# Shaping a minibinder against FimE

The target is FimE, a regulatory protein for type 1 fimbriae in Escherichia coli.

Target sequence: MSKRRYLTGKEVQAMMQAVCYGATGARDYCLILLAYRHGMRISELLDLHYQDLDLNEGRINIRRLKNGFSTVHPLRFDEREAVERWTQERANWKGADRTDAIFISRRGSRLSRQQAYRIIRDAGIEAGTVTQTHPHMLRHACGYELAERGADTRLIQDYLGHRNIRHTVRYTASNAARFAGLWERNNLINEKLKREEV

Starting minibinder, 85 residues: MSKFDFSGGRLYVTQVTAKKEKEREKVEELIEEFAKKNPKAKFQVLELDDTFFIFFSEKKDRNKLFRILKKNGFKDIMTFSKKLK

Backbone model:
């Protein structure tokens, strides 16, 4: 069955609202928010550890797959709040101290790919977004939303850690400031309106 | 930075997924040919893993590239548009 479309930011918000009241709501809300805001592949998300987060400075270090490059992104206030809520709840879960992975199952082990796929799929069903929601749709939604906001597509690709096979130069993204303001962009404020004249 | 004008209120998109590297190379070649043959077409390309999003300001240009890709055998392809804020 062919895919119908990408998820919009409003649809992602609906997914987050759909999960927030469940028994694992703080975890699942945080999972979906970070996957969307940072375009994380599911394996990258599940490999997120406490040491990758700097809540005081508002930074997240995203260790990318072998064929991508790692990036450091700013964490916005709502993301820091979601992480804080989840980690406070996480501390009360049985076995939580067995791993430094941010996302764990109810038994304290790292959240599996299968569990994460189910969380995202079920959130999409409950939110009524598409017939089937996959983790890669959150990454595509991130890229599409940033493009809609007028960000340069090269900058978006770097933000998402995408390796371009046709380029030999790899970006080493150790500076979160490069991506500052990506989510504050408004297409109507961009220079394109100032430069267009009929 | 982009000189892409979204002030017209709608973003027109062709999305194509190609799982094999040679297929993705062909998509890139077709986009380059399209750009050469349509120098006035305003568009941007976002390649994410195995999927291309090609963003157009004009529906006619979006549809033209869509037809080119379909004619060249790309079946996992779609178009859509979105009203901008």
């Amino acid at each position: 069955m062919s895919k119908r479309r990408y998820l919009t930011g409003k649809e992602v918000q609906a997914m987050m609202q759909a999960v927030c009241y469940g028994a694992t709501g703080a975890r699942d809300y945080c999972l979906i928010l970070l996957a969307y805001r940072h375009g994380m592949r599911i394996s990258e998300l599940l490999d997120l550890h406490y040491q990758d987060l700097d809540l005081n400075e508002g930074r997240i270090n995203i260790r990318r797959l072998k064929n991508g490059f790692s990036t450091v992104h700013p964490l916005r206030f709502d993301e820091r709040e979601a992480v804080e809520r989840w980690t406070q709840e996480r501390a009360n879960w049985k076995g939580a101290d067995r791993t430094d992975a941010i996302f764990i199952s109810r038994r304290g082990s790292r959240l599996s790919r299968q569990q994460a796929y189910r969380i995202i799929r079920d959130a999409g069903i409950e939110a009524g977004t598409v017939t089937q929601t996959h983790p890669h749709m959150l990454r595509h939604a991130c890229g599409y939303e940033l493009a809609e906001r007028g960000a340069d597509t090269r900058l978006i690709q770097d933000y998402l850690g995408h390796r371009n096979i046709r380029h030999t130069v790899r970006y080493t993204a150790s500076n979160a400031a490069r991506f500052a303001g990506l989510w504050e962009r408004n297409n109507l404020i961009n220079e394109k309106l100032k430069r267009e004249e009929v | 930075m982009s000189k892409f004008d979204f002030s017209g209120g709608r973003l027109y998109v062709t999305q194509v997924t190609a799982k094999k590297e040679k297929e993705r190379e062909k998509v890139e070649e077709l986009i380059e040919e399209f750009a050469k043959k349509n120098p006035k077409a305003k568009f941007q390309v976002l390649e994410l893993d195995d999927t291309f999003f090609i963003f157009f300001s004009e529906k006619k240009d979006r549809n033209k590239l869509f037809r080119i890709l379909k004619k060249n055998g790309f079946k996992d392809i779609m178009t859509f548009s979105k009203k901008l804020k």

The site on FimE is a mostly helical stretch from Arg139 to His162, joined by the loop residues Arg5, Tyr6 and Arg41. All structures and binding effects here are computed predictions, not experimental findings.

Each mutant is made from the current lead, the best design so far. Initially this is the starting design, which cannot be placed reliably on FimE.

## E47T/T51N

Does predicted binding get worse or better with E47T/T51N? Most likely neither. The changes remove a negative charge from binder strand 2 and exchange small polar residues on strand 3. Neither design docks convincingly, so there are no dependable contacts to compare, and the starting design stays.

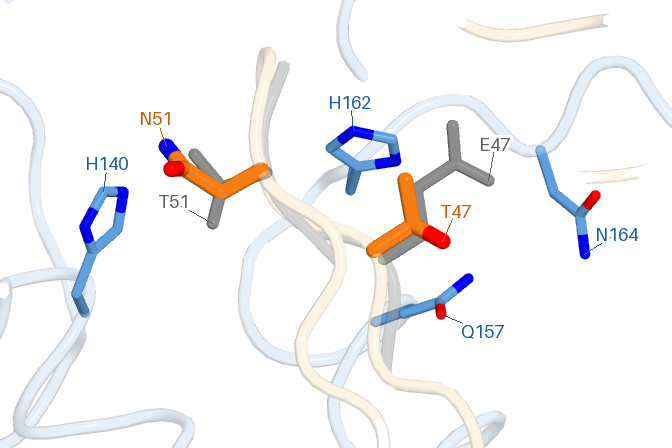
E47T/T51N near FimE His140, Gln157, His162 and Asn164, with old side chains gray, new ones orange and target residues blue. Dashes in these pictures mark polar contacts in a single prediction; only those that persist from model to model count as bonds in the text.

## Q15N/K82L

Which direction does predicted binding move with Q15N/K82L? Sharply upward. The binder now has a defined position: Asn15 on strand 1 hydrogen-bonds to FimE Tyr144, and Leu82 on strand 4 lies against FimE Tyr144 and Glu148. Leucine plausibly suits the aromatic ring and the glutamate's hydrocarbon stem, but neither change can be credited alone. This mutant becomes the current lead.

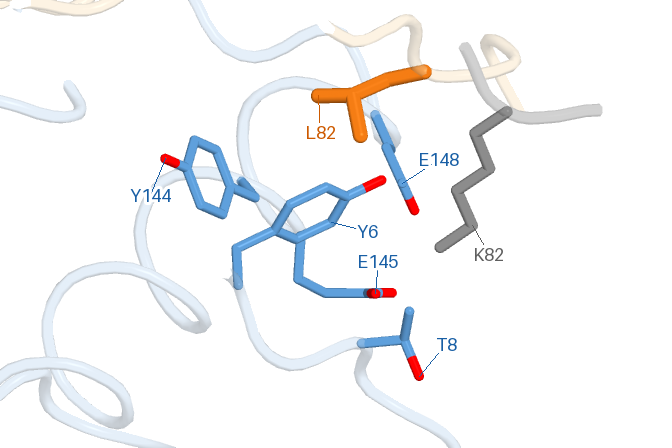
K82L with FimE Tyr6, Thr8, Tyr144, Glu145 and Glu148.

## F80P/L82I

Does F80P/L82I weaken binding? Yes, it is predicted to. On binder strand 4, Phe80 spans FimE Tyr6 and Tyr144, whereas proline reaches only Tyr6. Ile82 keeps the leucine's partners. Proline lacks both an aromatic ring and the backbone NH used in strand pairing, which may explain the decline, although contacts with FimE Arg166 also disappear. Neither change is kept.

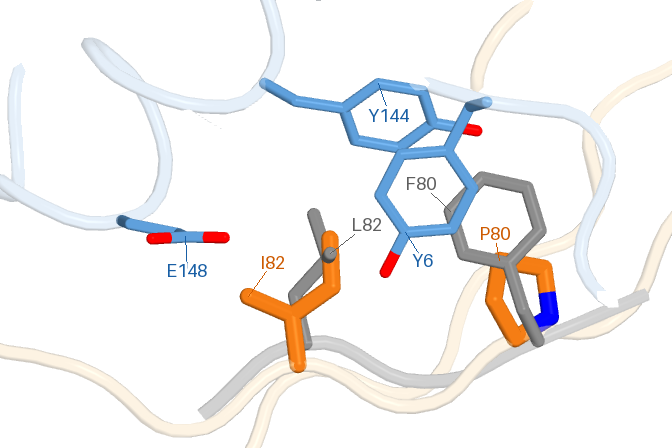
F80P/L82I with FimE Tyr6, Tyr144 and Glu148.

## K3N/F53I/T79I

Does K3N/F53I/T79I disrupt association with FimE? No, modelled association is greatly promoted. On binder strand 3, Phe53 touches FimE His140 and Tyr144. The smaller isoleucine keeps Tyr144, while binder Leu48 picks up His140. Binder Asn3 gives up a glancing contact with FimE Asp152, and position 79 has no lasting partner before or after. A better fit around position 53 is plausible but not isolated. All three changes enter the current lead.

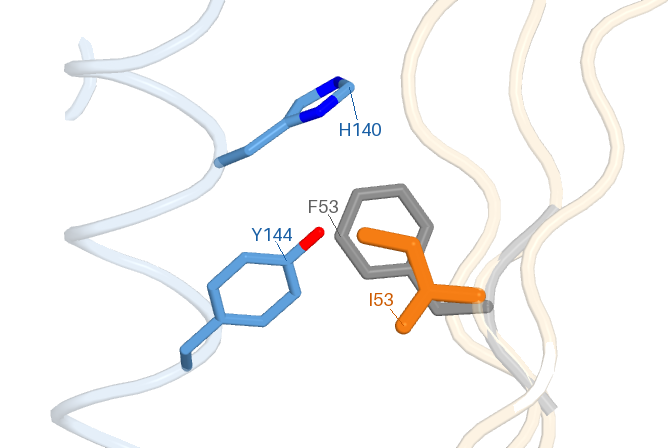
F53I with FimE His140 and Tyr144.

## N15M/L82M

Would N15M/L82M bind any differently from the current lead? Yes, far more weakly, by prediction. The binder no longer settles into a reliable position. Methionine cannot readily replace the hydrogen bond from binder Asn15 to FimE Tyr144, and it is more flexible than Leu82, which rests on that same tyrosine. Either could matter, and both changes are dropped.

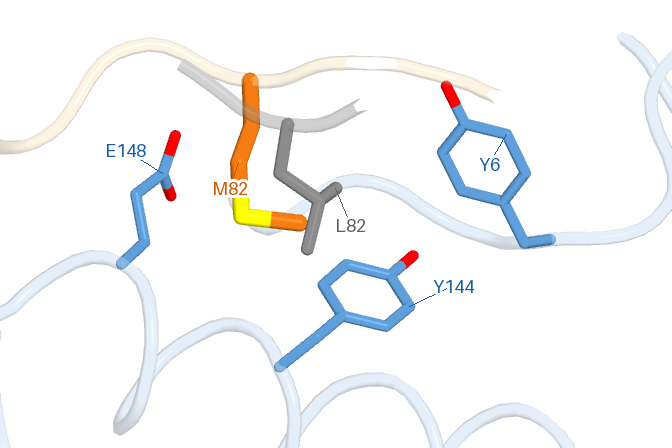
L82M with FimE Tyr6, Tyr144 and Glu148.

## I53L/L84R

Is binding expected to get worse or better with I53L/L84R? Much worse. Binder Leu53 still meets FimE Tyr144, but loop residue 84 leaves FimE Glu148 for Glu196. Binder Leu11 also loses FimE Ala147, and binder Gln44 its hydrogen bond to FimE Thr153. Arginine may pull the loop away, while leucine's different branching may disturb the packing at 53. The current lead stands.

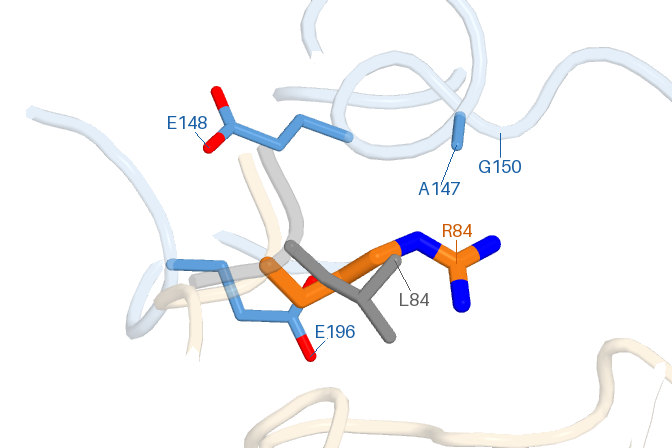
L84R with FimE Ala147, Glu148, Gly150 and Glu196.

## N15E/E47Q/L84K

Which way does computed binding move with N15E/E47Q/L84K? Steeply downward, and the binder shifts on the target. Its Glu15 still hydrogen-bonds to FimE Tyr144, but Gln47 loses the bond to FimE Asn164, and Lys84 only grazes FimE Glu148. An opposite charge apparently does not replace leucine's packing, and placing an acid at 15 may add a cost. The changes are discarded.

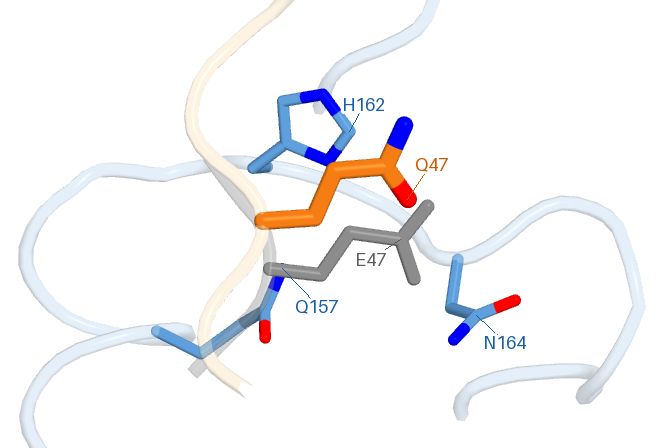
E47Q with FimE Gln157, His162 and Asn164.

## F4Y/K40E/I53F

Does F4Y/K40E/I53F weaken predicted binding? Yes, it does. Binder loop positions 4 and 40 have no lasting target contact in either form. The restored Phe53 touches FimE His140 as well as Tyr144, but binder Leu48 loses His140, and binder Asp76 its salt bridge to FimE Arg5. This suggests that the bulky ring competes with Leu48 for space. The current lead is retained.

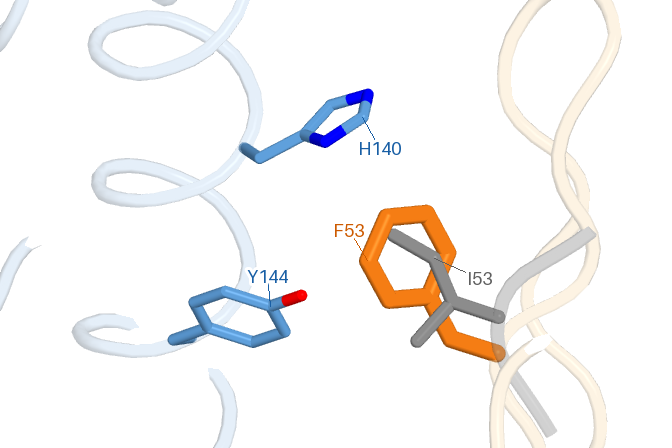
I53F with FimE His140 and Tyr144.

## F4Y/E47Q

Does F4Y/E47Q disrupt association with the target? No, predicted association is about the same. Binder Tyr4 newly reaches FimE Glu191 and Lys194. On binder strand 2, Gln47 keeps its backbone hydrogen bond to FimE Gln157, adds one to His162 and loses the bond to Asn164. The extra contacts bring no evident benefit, and neither change is adopted.

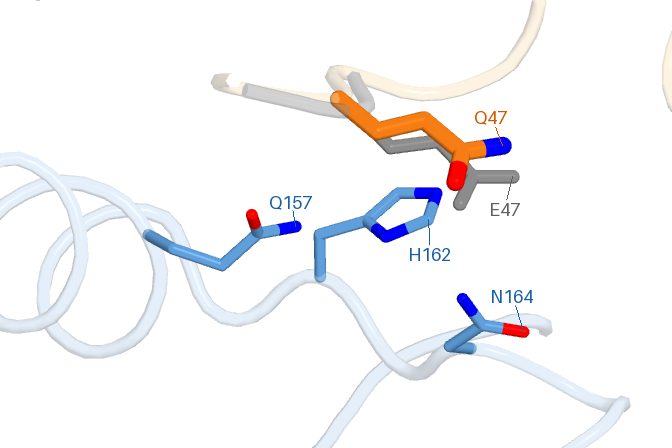
E47Q beside FimE Gln157, His162 and Asn164.

## S2Y/N15E/F55M

Would S2Y/N15E/F55M hold FimE any differently? Yes, it is expected to bind much more weakly. On binder strand 3, Phe55 covers FimE Ala147, whereas methionine lies against Thr153. Binder Tyr2 gains packing with FimE Asp152, and binder Glu15 keeps the bond to FimE Tyr144. Losing the ring may hurt, as may the charge at 15, since both mutants carrying N15E fare badly. Nothing is carried forward.

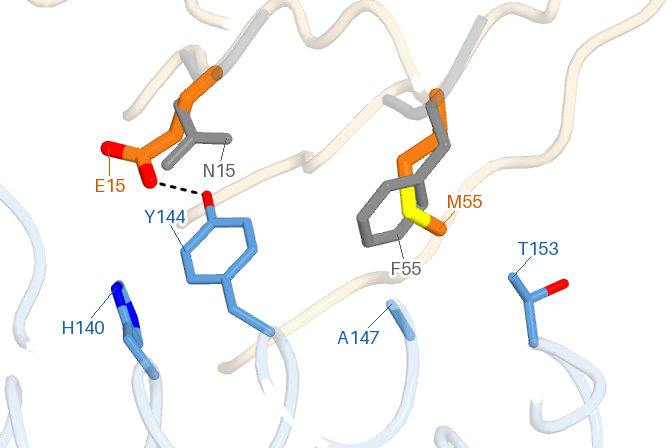
F55M and N15E with FimE His140, Tyr144, Ala147 and Thr153.

## E25D/E47Q

Does modelled binding get worse or better with E25D/E47Q? Most likely neither. On binder helix 1, residue 25 trades packing against FimE Arg166 for a salt bridge with it. Binder Gln47 still engages FimE Gln157, His162 and Asn164, suggesting that these contacts need no negative charge. The current lead is unchanged.

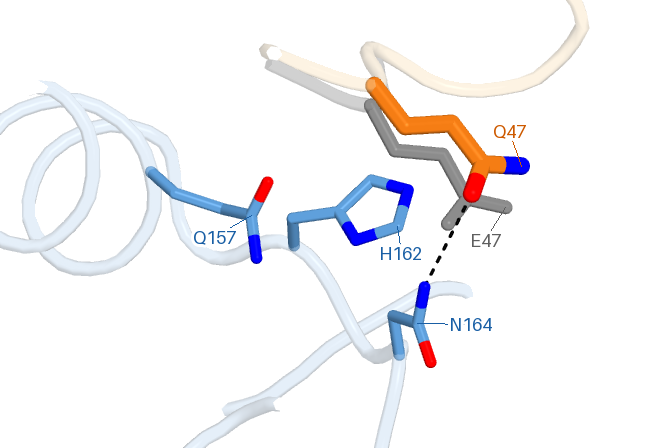
E47Q near FimE Gln157, His162 and Asn164.

## N15Q/L82K

Which direction does predicted binding move with N15Q/L82K? Nowhere; it stays about flat. Binder Gln15 preserves the hydrogen bond to FimE Tyr144. Binder Lys82 lies along FimE Tyr6, Tyr144 and Glu148, forming a salt bridge with the last, so its hydrocarbon stem seems able to stand in for leucine.

This reverses the earlier Q15N/K82L without undoing its large gain, showing that a change's value depends on the rest of the binder. The current lead keeps Asn15 and Leu82.

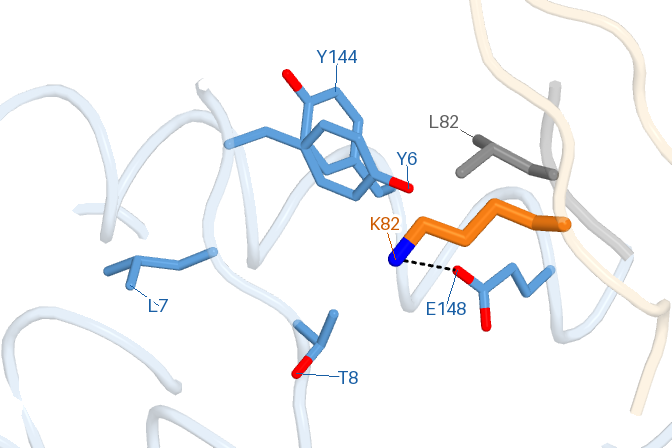
L82K with FimE Tyr6, Leu7, Thr8, Tyr144 and Glu148.

## N3K/A35G/E47Q

Does N3K/A35G/E47Q weaken binding? No, computed binding looks unaffected. Binder positions 3, in a loop, and 35, in helix 1, make no persistent target contact before or after. Binder Gln47 loses FimE Asn164 but holds Gln157 and His162. The result hints that Asn3 contributes little, and the changes are set aside.

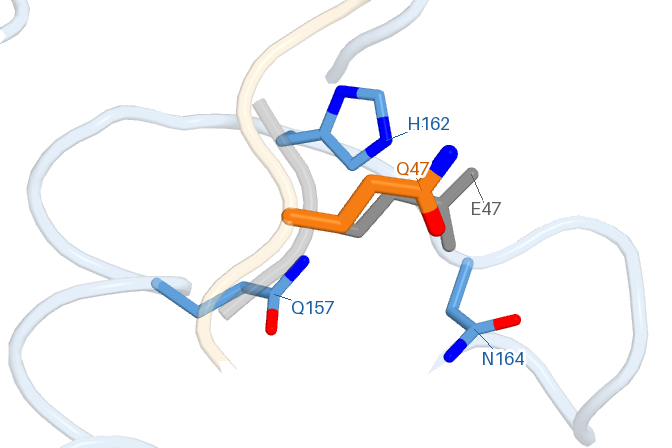
E47Q alongside FimE Gln157, His162 and Asn164.

## L82H/K85Q

Does L82H/K85Q disrupt association with FimE? Yes, severely in the prediction, leaving no credible docked arrangement. The binder's terminal Lys85 normally forms salt bridges with FimE Glu145 and Glu148, plus a backbone hydrogen bond with Glu148. Neutral glutamine cannot supply the bridges, and histidine at 82 may fit less well than an aliphatic chain. Their effects cannot be separated, and both are rejected.

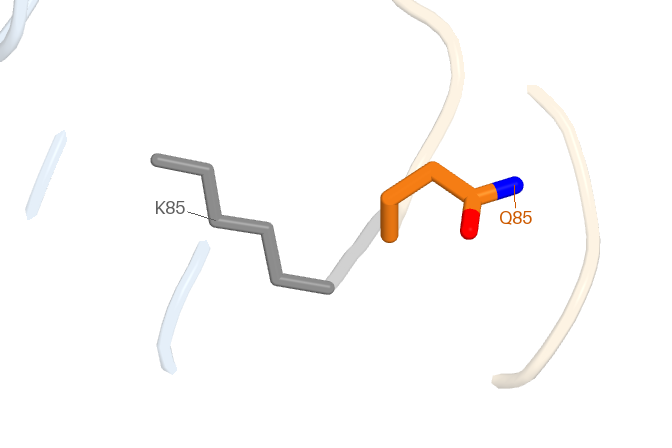
K85Q, with the old binder laid onto the new pose and no FimE residue close enough to draw.

## E47Q/L84R

Would E47Q/L84R bind differently from the current lead? Yes, more weakly, as modelled. Binder Arg84 merely brushes FimE Ala147, Glu148 and Gly150, where leucine sits against Glu148, and binder Lys85 loses its bridge to FimE Glu145. Binder Gln47 keeps FimE Gln157 and His162. Because E47Q is tolerated in other mutants, arginine is the likelier cause. The current lead remains.

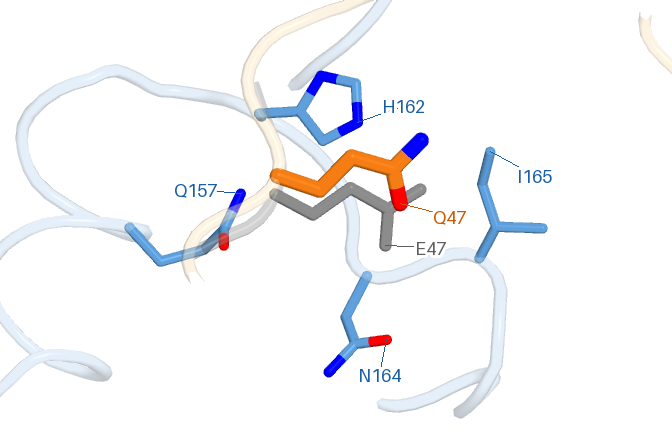
E47Q with FimE Gln157, His162, Asn164 and Ile165.

## R10K/I53K/D76K

Is predicted binding worse or better with R10K/I53K/D76K? Far worse. Binder Lys53 touches and hydrogen-bonds to FimE His140 and Tyr144, but those bonds may not repay the cost of burying a charge where isoleucine sat. Reversing the charge at binder loop position 76 removes the salt bridge to FimE Arg5, while position 10 stays out of steady contact. None is kept.

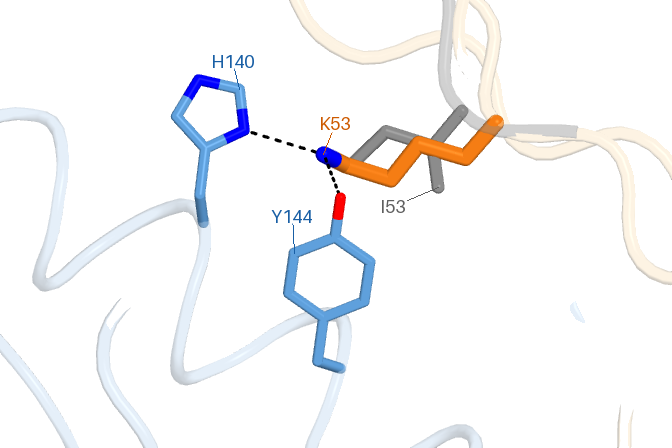
I53K with FimE His140 and Tyr144.

## F4Y/E47Q/L48I

Where does computed binding move with F4Y/E47Q/L48I? Slightly downward. On binder strand 2, Ile48 retains FimE His140 and Leu160 and adds Arg139. Binder Tyr4 finds no lasting partner this time, and Gln47 loses FimE Asn164. Salt bridges to FimE Arg5 and Arg166 also go, but the contacts identify no clear cause for so small a decline. The mutant is dropped.

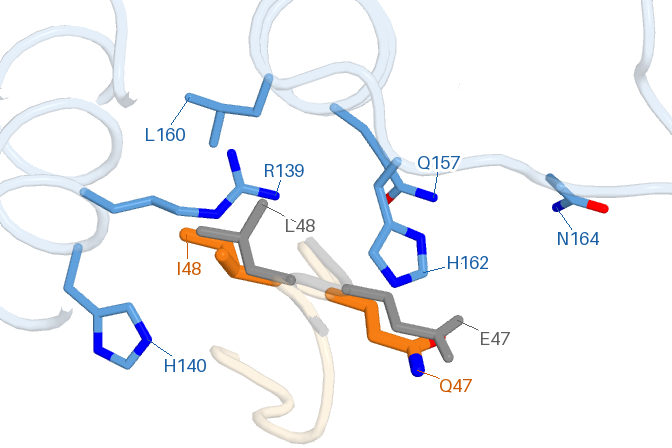
L48I and E47Q with FimE Arg139, His140, Gln157, Leu160, His162 and Asn164.

## E28D/V45Q

Does E28D/V45Q weaken binding? Yes, that is the prediction. On binder helix 1, Asp28 keeps the salt bridge to FimE Arg166 and adds a hydrogen bond to His167. Binder residue 45 only skims the target in either form, while binder Glu47 loses its packing against FimE His162. Valine favors strands, so replacing it might unsettle strand 2. Neither change is retained.

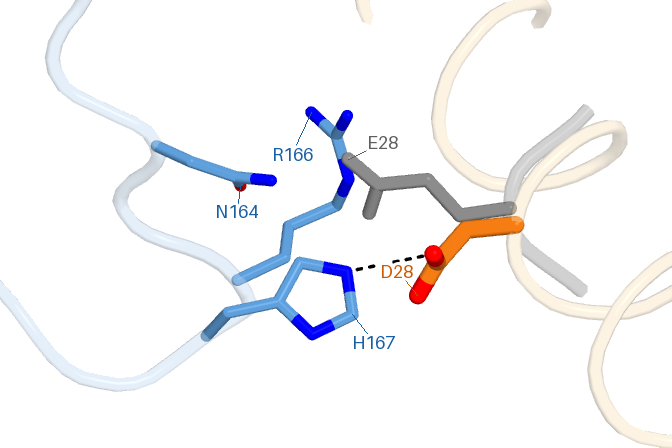
E28D with FimE Asn164, Arg166 and His167.

## N15Q/E47Q

Does N15Q/E47Q disrupt association with the target? No, predicted association is promoted. Binder Gln15 keeps the bond to FimE Tyr144, and Gln47 holds FimE Gln157 and His162 while releasing Asn164. Binder Gln44 gains a hydrogen bond to the backbone of FimE Thr153, and Leu48 reaches FimE Arg139, as helix contacts with FimE Arg166 are lost.

Strand 2 may be seated better. Neither change brings a gain in its other combinations, so the credit stays with the pair, which enters the current lead.

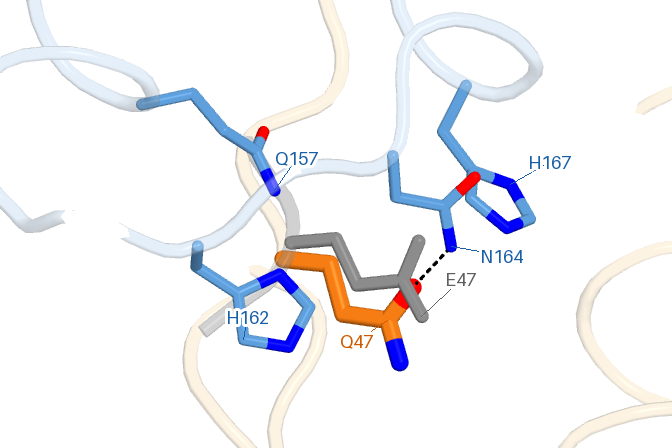
E47Q with FimE Gln157, His162, Asn164 and His167.

## K3N/E47Q/F53I/T79I/K82L

That last mutant is the best design overall, with a confidently modelled interface and far better predicted binding than the start. It carries K3N/E47Q/F53I/T79I/K82L, with position 15 back at its original glutamine.

Final sequence: MSNFDFSGGRLYVTQVTAKKEKEREKVEELIEEFAKKNPKAKFQVLQLDDTFIIFFSEKKDRNKLFRILKKNGFKDIMIFSLKLK

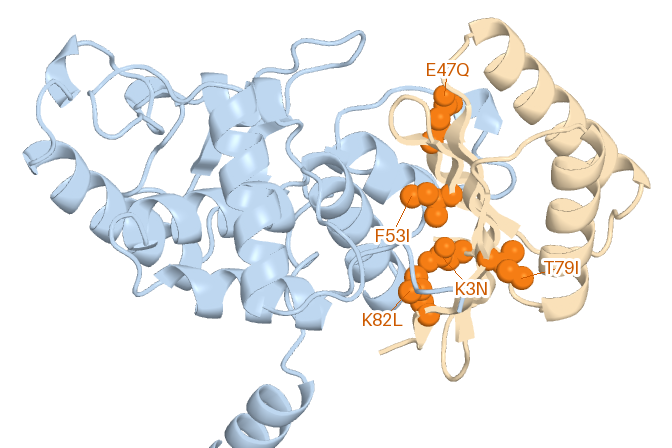
The whole final complex, with FimE pale blue, the binder pale orange and side chains that differ from the start as orange spheres.

## What FimE wants from a binder

The predictions favor a largely nonpolar strand surface over FimE His140, Tyr144 and Ala147, though single-position preferences are inferred from combined changes. On the binder, that means isoleucine at 53, phenylalanines at 55 and 80, and leucine at 48. Position 82 takes leucine or, in a suitable background, lysine. A neutral amide at 15 supplies the hydrogen bond to FimE Tyr144.

Along binder strand 2, residues 44 to 47 engage FimE Thr153, Gln157 and His162, partly through backbone bonds, with glutamine at 47 favored alongside Gln15. At the binder's end, the predictions prefer Leu84 against FimE Glu148 and a positive Lys85 bridging FimE Glu145 and Glu148.

The binder changes to avoid, judging by the mutants that contain them, are a charge or bulky ring at 53, glutamate or methionine at 15, proline at 80, a basic residue at 84 and loss of the charge at 85. Extra contacts at the margins do not by themselves improve predicted binding.